Interviewer: The target is a Smr domain-containing protein from the FCB group of bacteria, possibly just one domain of it, and the binder is a nanobody. Each chain is numbered sequentially from its first residue.

Target sequence: MLRTIDIAHAGQTSSEAIILLEVAISKAKEEGVVAVKIIHGLGSGSIAEKVRSWAQEQKGRFKAVIPGEDYNAFNKDAVNMRSEISNKQDRDFNSRNPGVTIFWL

Starting nanobody: QVQLQESGGGLVQSGGSLRLSCAASRNISDIDFMGWYRQAPGNQRELVASITSYGKLNYVDSVKGRFTISRDIAENTVYLQMNSLNPEDTAVYYCKGIELLRTRVEAYWGKGTQVTVSS

Here is the predicted structure of the unmutated complex.
Amino acid sequence: MLRTIDIAHAGQTSSEAIILLEVAISKAKEEGVVAVKIIHGLGSGSIAEKVRSWAQEQKGRFKAVIPGEDYNAFNKDAVNMRSEISNKQDRDFNSRNPGVTIFWL
Amino acid sequence: QVQLQESGGGLVQSGGSLRLSCAASRNISDIDFMGWYRQAPGNQRELVASITSYGKLNYVDSVKGRFTISRDIAENTVYLQMNSLNPEDTAVYYCKGIELLRTRVEAYWGKGTQVTVSS
């Protein structure tokens, strides 16, 4: 299962967004979810920058972190993650969408 | 819709203590983020302390060691214990709750409570 959560488009600050990202990942791990797609928006908002920076600080916590712009058939982490997902319908696959980041738990 | 009501504000001398309460209209164990914010005149509203549904605490540096956020699930209330107060802590304090719904976030604010710290 790939879970999608939009943390950018309800007026939250970048600090709130990172706290909510942690909660969203904790909930997903508790429920046995394979991966979480975080919608954080484009780099014009500081939330995108904070999510990407936060992800780089998470040593060994995830099987992979897949930027939306690299979510394609040439990324072996993306391909391997999708082999664990029964429903592979995903409009962001091969779309180079920089407004999302995918966390393979 | 969640309603939040703050109480416990008032006038206190420097070095004193206050305990703020934020009562929620429904079960706070279902609210993913509860936070205290403050706004002094002419300033932006800033986060002071927060607690998540998983119990993770966060404090801004200026209040670490002086303020403690806690919750009482049975009373549906979040508290802010404020110790060693100084005049720079003078502000309207607001409670905020945030829920992670399946695909979106919803946020709720209280109306605020005034804290005034005299020298």

How does the starting design sit?

Designer: Mostly against one helix of the target, with the third loop (CDR3) reaching a neighboring strand. The structures and the binding effects alike are computed, judged by a model from the interface, and nothing is measured. Whether any of these designs really binds is unknown.

In the model, the binder's Asp32 in CDR1 pairs with the target's Lys27, and its Lys96 in CDR3 pairs with the target's Glu16. Between them, binder Leu100 nestles among target residues Ile5, Leu20, Val23 and Ala24. Tyr54 in CDR2 lies over Val23, Ser26, Lys27 and Glu30. This is the first template, and a change carries forward only if it is predicted to beat the template.

Interviewer: Start in CDR1. Is binding preserved, improved or reduced following phenylalanine 33 to tryptophan?

Designer: Phe33 rests on the target's Ile19. Binding is predicted to be reduced, and by a lot, so the template stays. The model finds no reliable placement for Trp33. Tryptophan is larger, so crowding is a plausible reason.

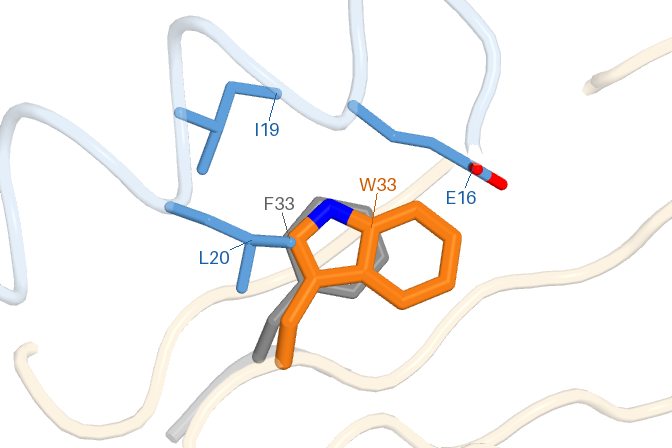
Phenylalanine 33 (gray) to tryptophan (orange), with target residues Glu16, Ile19 and Leu20 in blue. Each close-up shows one of several predicted models, with close polar atoms joined by dashes; a bond that most other predictions lack is treated as absent in the text.

Interviewer: Would leucine 101 to glycine, in CDR3, hurt how this binder sticks to the target?

Designer: Leu101 has no steady contact with the target. Likely no real effect, the model predicts, and the template stays. Gly101 only grazes the target's Ile5, while the binder's Tyr37 now also rests against Glu16. Little is lost, probably because the leucine side chain isn't doing much here.

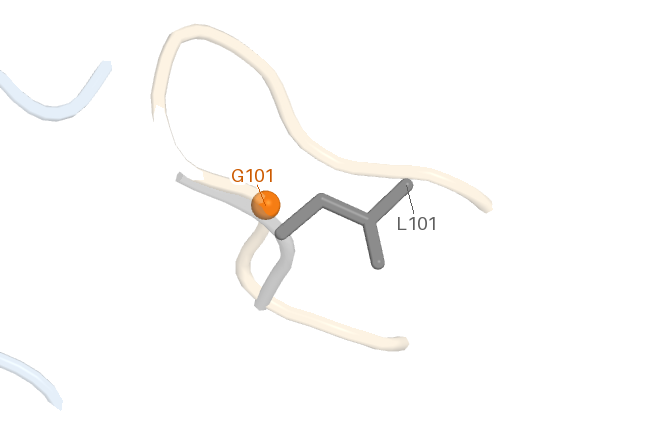
Leucine 101 to glycine, with no target residue close enough to be drawn.

Interviewer: Suppose someone swapped in two changes together, threonine 52 to glycine in CDR2 and leucine 100 to phenylalanine in CDR3. Would that be an upgrade?

Designer: Thr52 touches the target's Val23, and Leu100 fills the greasy patch of Ile5, Leu20, Val23 and Ala24. The pair is a predicted downgrade, so the template stays. Neither new residue is placed with confidence. Phenylalanine is greasy too, but differs in shape and size, which may matter. The pair can't say which change costs more.

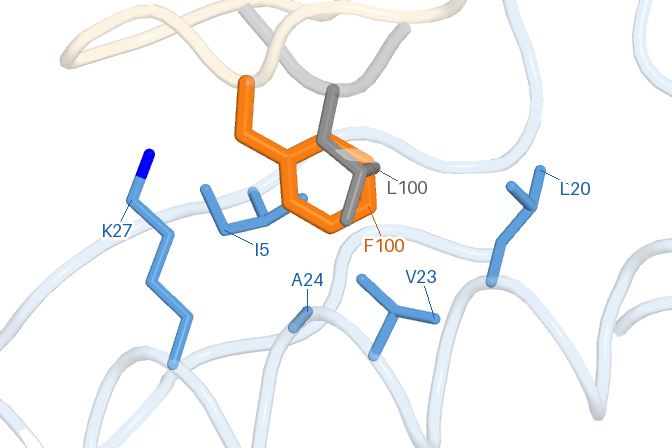
Leucine 100 to phenylalanine, with target residues Ile5, Leu20, Val23, Ala24 and Lys27.

Interviewer: Does lysine 96 to asparagine, also in CDR3, reduce how well the binder holds on?

Designer: Lys96 forms a salt bridge with the target's Glu16. Yes, the predicted hold is much reduced, and the template stays. Asn96 has no dependable position in the model. Asparagine is uncharged, so losing the attraction to Glu16 is the likely reason.

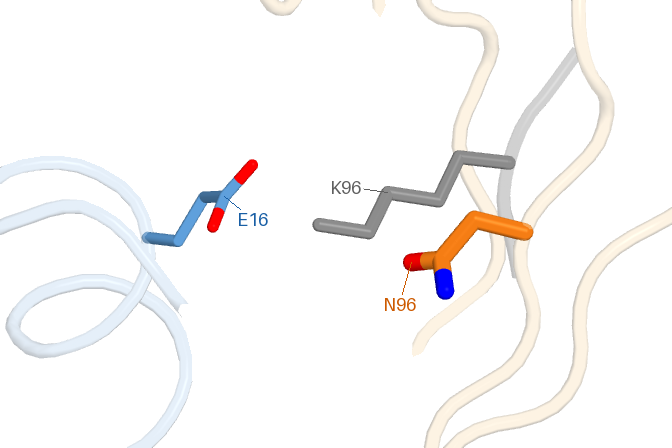
Lysine 96 to asparagine, with target residue Glu16.

Interviewer: Back to CDR1. Is binding preserved, improved or reduced following phenylalanine 33 to tyrosine?

Designer: Phe33 is the residue resting on Ile19. Binding is predicted to be preserved, with no gain to carry forward. Tyr33 keeps that same contact. It is still aromatic and close in size, which probably explains the tolerance.

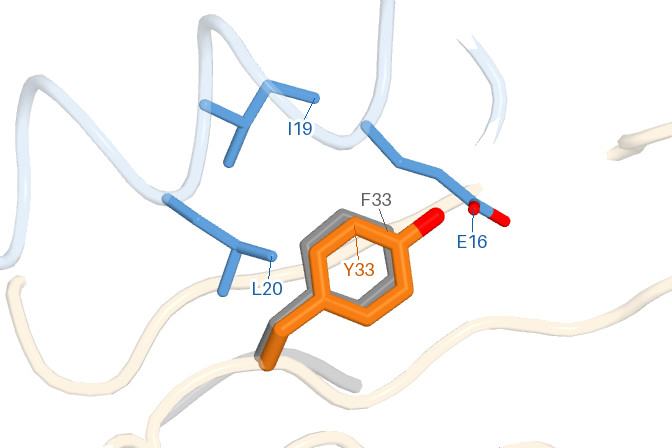
Phenylalanine 33 to tyrosine, with target residues Glu16, Ile19 and Leu20.

Interviewer: Would lysine 96 to phenylalanine hurt how this binder sticks?

Designer: Again, the residue at stake is the salt-bridge partner of the target's Glu16. Yes, it's predicted to hurt badly, and the template stays. Phe96 has no trustworthy placement. A greasy ring can't replace a positive charge facing an acid, which is the likely problem.

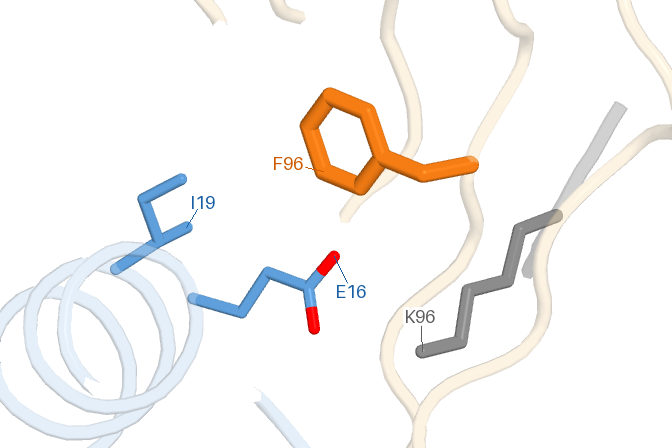
Lysine 96 to phenylalanine, with target residues Glu16 and Ile19.

Interviewer: Suppose someone swapped in arginine for leucine 100. Would that be an upgrade?

Designer: Leu100 sits among Ile5, Leu20, Val23 and Ala24 of the target. No, it's a large predicted downgrade, and the template stays. The model can't settle Arg100 anywhere with confidence. Putting a charge among greasy side chains is unfavorable, which probably accounts for it.

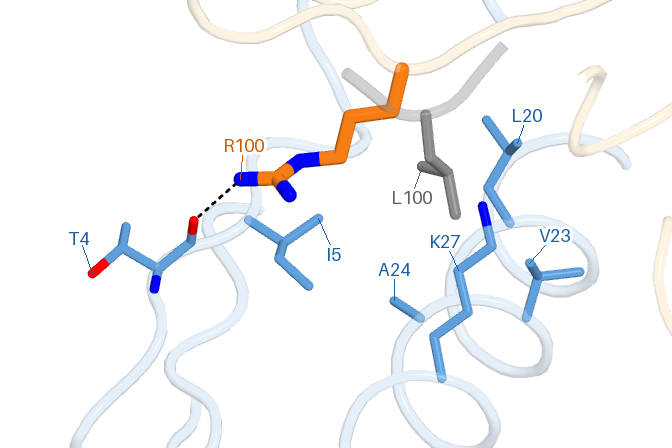
Leucine 100 to arginine, with target residues Thr4, Ile5, Leu20, Val23, Ala24 and Lys27.

Interviewer: Now a pair, tyrosine 54 to tryptophan in CDR2 and lysine 96 to arginine in CDR3. Does it reduce the hold?

Designer: Tyr54 covers Val23, Ser26, Lys27 and Glu30 and hydrogen-bonds to Glu30 and to the backbone of Lys27. Lys96 pairs with Glu16. Yes, the hold is predicted to be reduced, and the template stays. Neither new side chain is confidently placed. Arginine keeps the positive charge, so charge loss isn't the explanation, and the pair doesn't show which change is responsible.

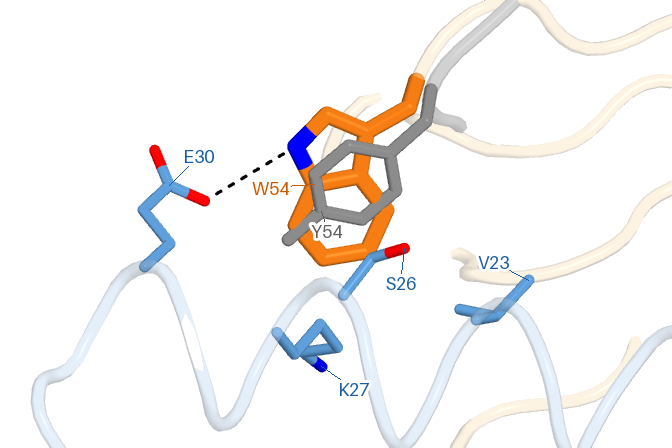
Tyrosine 54 to tryptophan, with target residues Val23, Ser26, Lys27 and Glu30.

Interviewer: Is binding preserved, improved or reduced following tyrosine 54 to valine alone?

Designer: That gives up the broad tyrosine contact and its hydrogen bonds. Even so, binding is predicted to be preserved, and the template stays. Val54 only brushes Val23 and Ser26, and the salt bridge between the binder's Lys56 and the target's Glu22 disappears too. The contacts don't explain why so much can go at so little predicted cost.

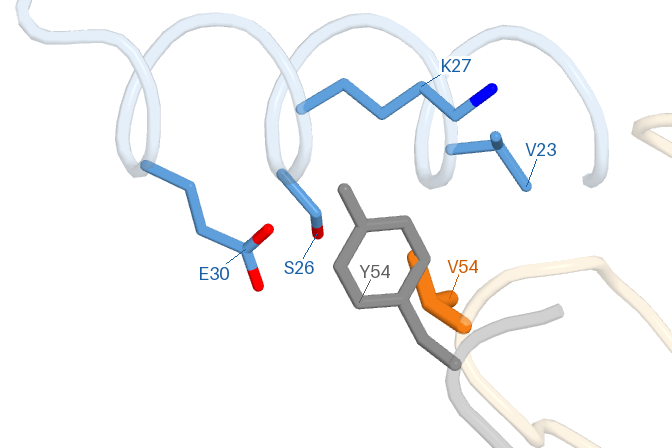
Tyrosine 54 to valine, with target residues Val23, Ser26, Lys27 and Glu30.

Interviewer: Would asparagine 58 to tyrosine, at the far end of CDR2, hurt how the binder sticks?

Designer: Asn58 has only a light touch on the target's Ile19. Likely no real effect, by prediction, so the template stays. Tyr58 makes no steady contact at all. With so little contact at stake, a small effect is unsurprising.

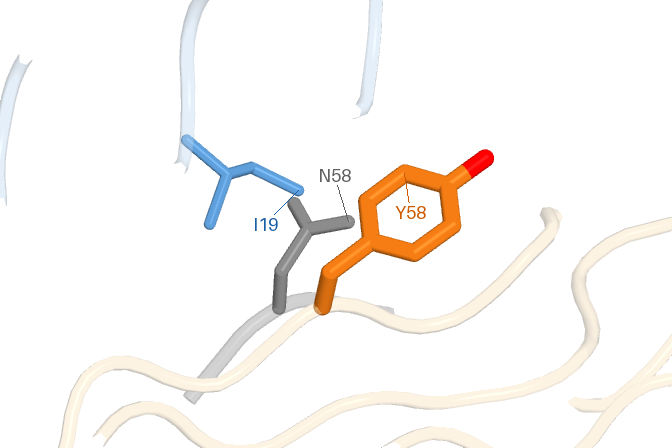
Asparagine 58 to tyrosine, with target residue Ile19.

Interviewer: Suppose someone swapped in tyrosine 54 to phenylalanine together with leucine 101 to glycine. Would that be an upgrade?

Designer: Tyr54 has its broad contact and hydrogen bonds, while Leu101 has no steady contact. Yes, a predicted upgrade, and both changes enter the template. Phe54 still covers Val23, Ser26, Lys27 and Glu30, without the hydrogen bonds. Tyr37 gains contact with Glu16, and Ile98 loses its own. Glycine 101 alone is predicted to be neutral, so the gain needs Phe54, either by itself or in combination. Phe54 alone isn't tested.

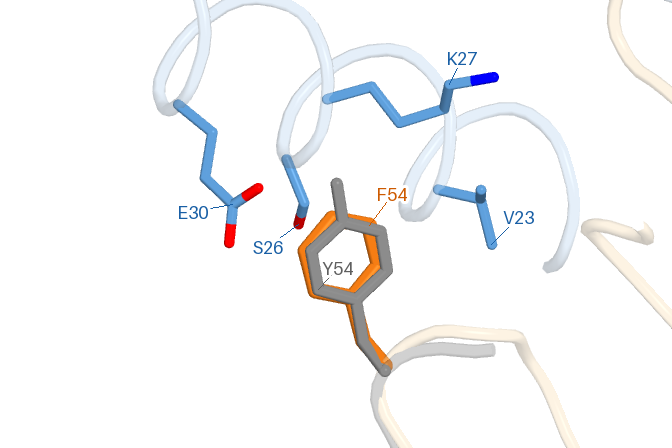
Tyrosine 54 to phenylalanine, with target residues Val23, Ser26, Lys27 and Glu30.

Interviewer: On that new template, does aspartate 32 to asparagine with lysine 96 to isoleucine reduce the hold?

Designer: Asp32 touches Val23 and pairs with the target's Lys27; Lys96 pairs with Glu16. Yes, the predicted hold drops sharply, and the template stays. Neither replacement has a dependable position. Both are uncharged, so two salt bridges are probably lost. The shares can't be separated, though other uncharged residues at 96 are costly by themselves.

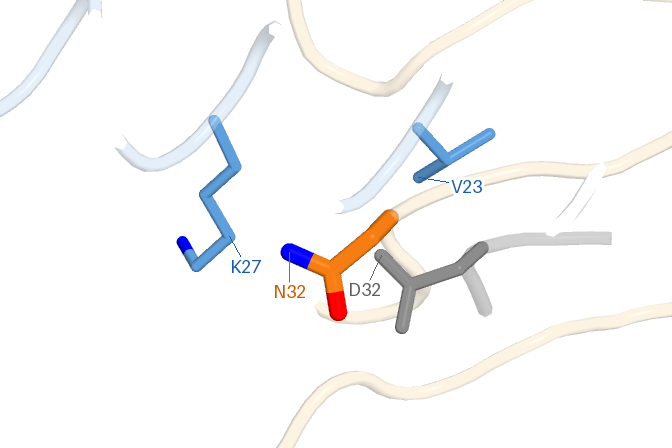
Aspartate 32 to asparagine, with target residues Val23 and Lys27.

Interviewer: Is binding preserved, improved or reduced following phenylalanine 33 to valine plus phenylalanine 54 to leucine?

Designer: Phe33 rests on Ile19, and Phe54 spreads over Val23, Ser26, Lys27 and Glu30. Binding is predicted to be reduced, so the template stays. Val33 keeps its contact with Ile19, but Leu54 just skims Ser26 and Glu30. Losing two aromatic rings probably leaves less surface covered, though the blame can't be divided.

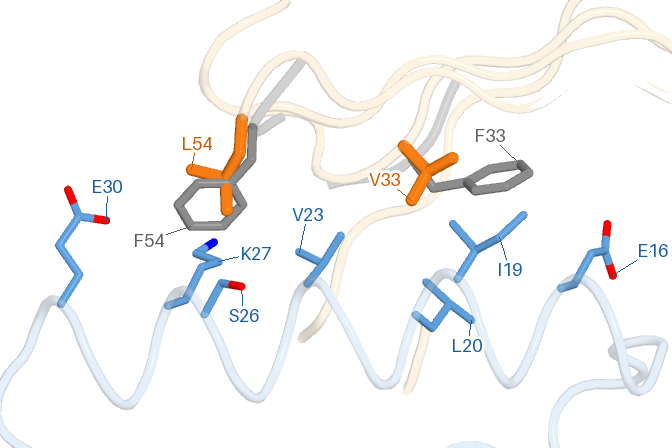
Phenylalanine 33 to valine and phenylalanine 54 to leucine, with target residues Glu16, Ile19, Leu20, Val23, Ser26, Lys27 and Glu30.

Interviewer: Would valine 105 to serine, late in CDR3, hurt how the binder sticks?

Designer: Val105 leans on the target's Ala10. No, it should help, by prediction, and serine enters the template. Ser105 hydrogen-bonds to Asp6 and Gln12, and the backbone of Gly101 gains a hydrogen bond with that of Asp6. A small polar side chain probably suits these polar neighbors better than a greasy one.

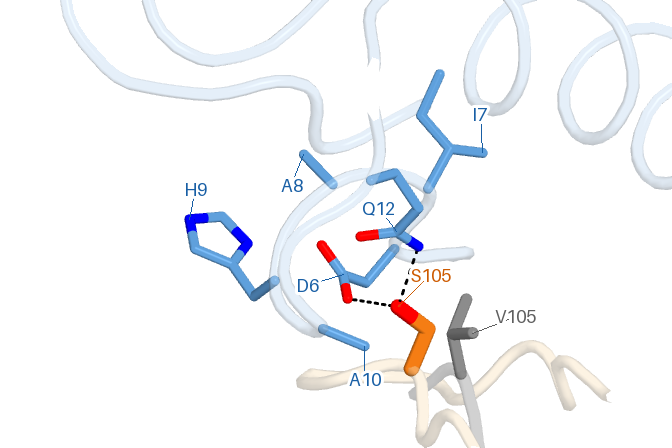
Valine 105 to serine, with target residues Asp6, Ile7, Ala8, His9, Ala10 and Gln12.

Interviewer: Suppose someone swapped in isoleucine for serine 53, in CDR2. Would that be an upgrade?

Designer: Ser53 has only a faint contact with the target's Val23. Yes, a predicted upgrade, and isoleucine enters the template. Ile53 touches Val23 just as faintly, while neighboring Phe54 gains contact with Glu30. These contacts explain little of the gain; a greasier side chain near Val23 may contribute.

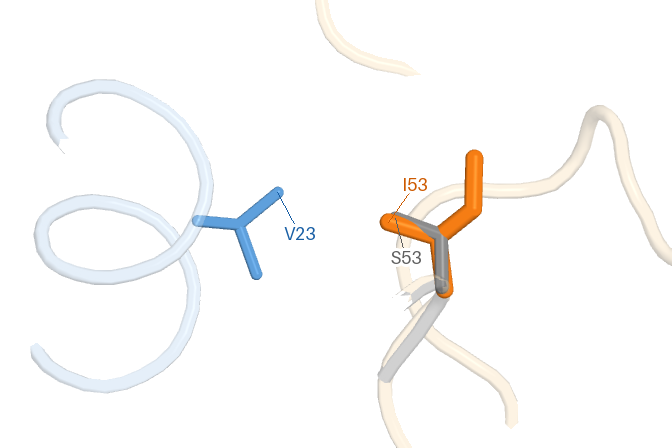
Serine 53 to isoleucine, with target residue Val23.

Interviewer: Does serine 105 to threonine reduce the hold?

Designer: Ser105 hydrogen-bonds to Asp6, through both its backbone and its side chain, and to Gln12. Yes, the hold is predicted to be reduced, and serine stays. Thr105 keeps only a hydrogen bond to the backbone of Asp6. Phe33 also loses contact with Leu20, and Leu100 with Ile7. Threonine still has a hydroxyl, so its extra bulk is the likelier trouble.

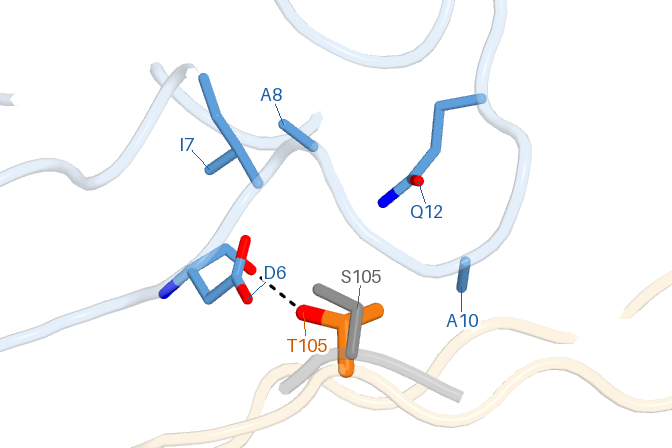
Serine 105 to threonine, with target residues Asp6, Ile7, Ala8, Ala10 and Gln12.

Interviewer: Where does the template end up?

Designer: With serine 53 to isoleucine, tyrosine 54 to phenylalanine, leucine 101 to glycine and valine 105 to serine. It is the best design overall, with binding predicted to be far better than the start's.

Final nanobody: QVQLQESGGGLVQSGGSLRLSCAASRNISDIDFMGWYRQAPGNQRELVASITIFGKLNYVDSVKGRFTISRDIAENTVYLQMNSLNPEDTAVYYCKGIELGRTRSEAYWGKGTQVTVSS

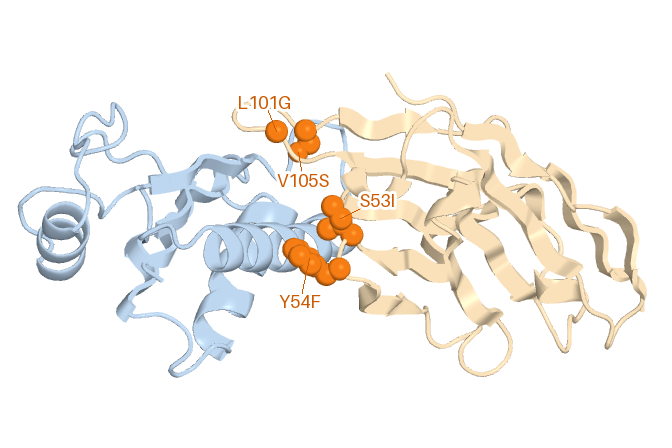
The whole final complex, target pale blue and binder pale orange, with the changed side chains as orange spheres.

Interviewer: So what does this target want from a binder?

Designer: The predictions favor a greasy center with charges matched around it. At 100, keep leucine against Ile5, Leu20, Val23 and Ala24; arginine there is costly, and phenylalanine does poorly in a pair. At 96, keep lysine facing Glu16. Uncharged replacements are costly, and arginine is unproven because it comes only with another change. Asp32 suits Lys27, though its own weight is never isolated.

At 33, phenylalanine or tyrosine suits Ile19, while tryptophan appears too big. At 54, phenylalanine belongs to the best design, yet valine matches the original tyrosine, so an aromatic ring isn't strictly required. Isoleucine at 53 helps, for reasons the contacts leave open. At 105, small, polar serine suits Asp6 and Gln12 better than valine or threonine. Glycine at 101 is tolerated.

What to avoid, on these predictions, is a charge in the greasy center, an uncharged residue opposite Glu16, or extra bulk at 33 or 105.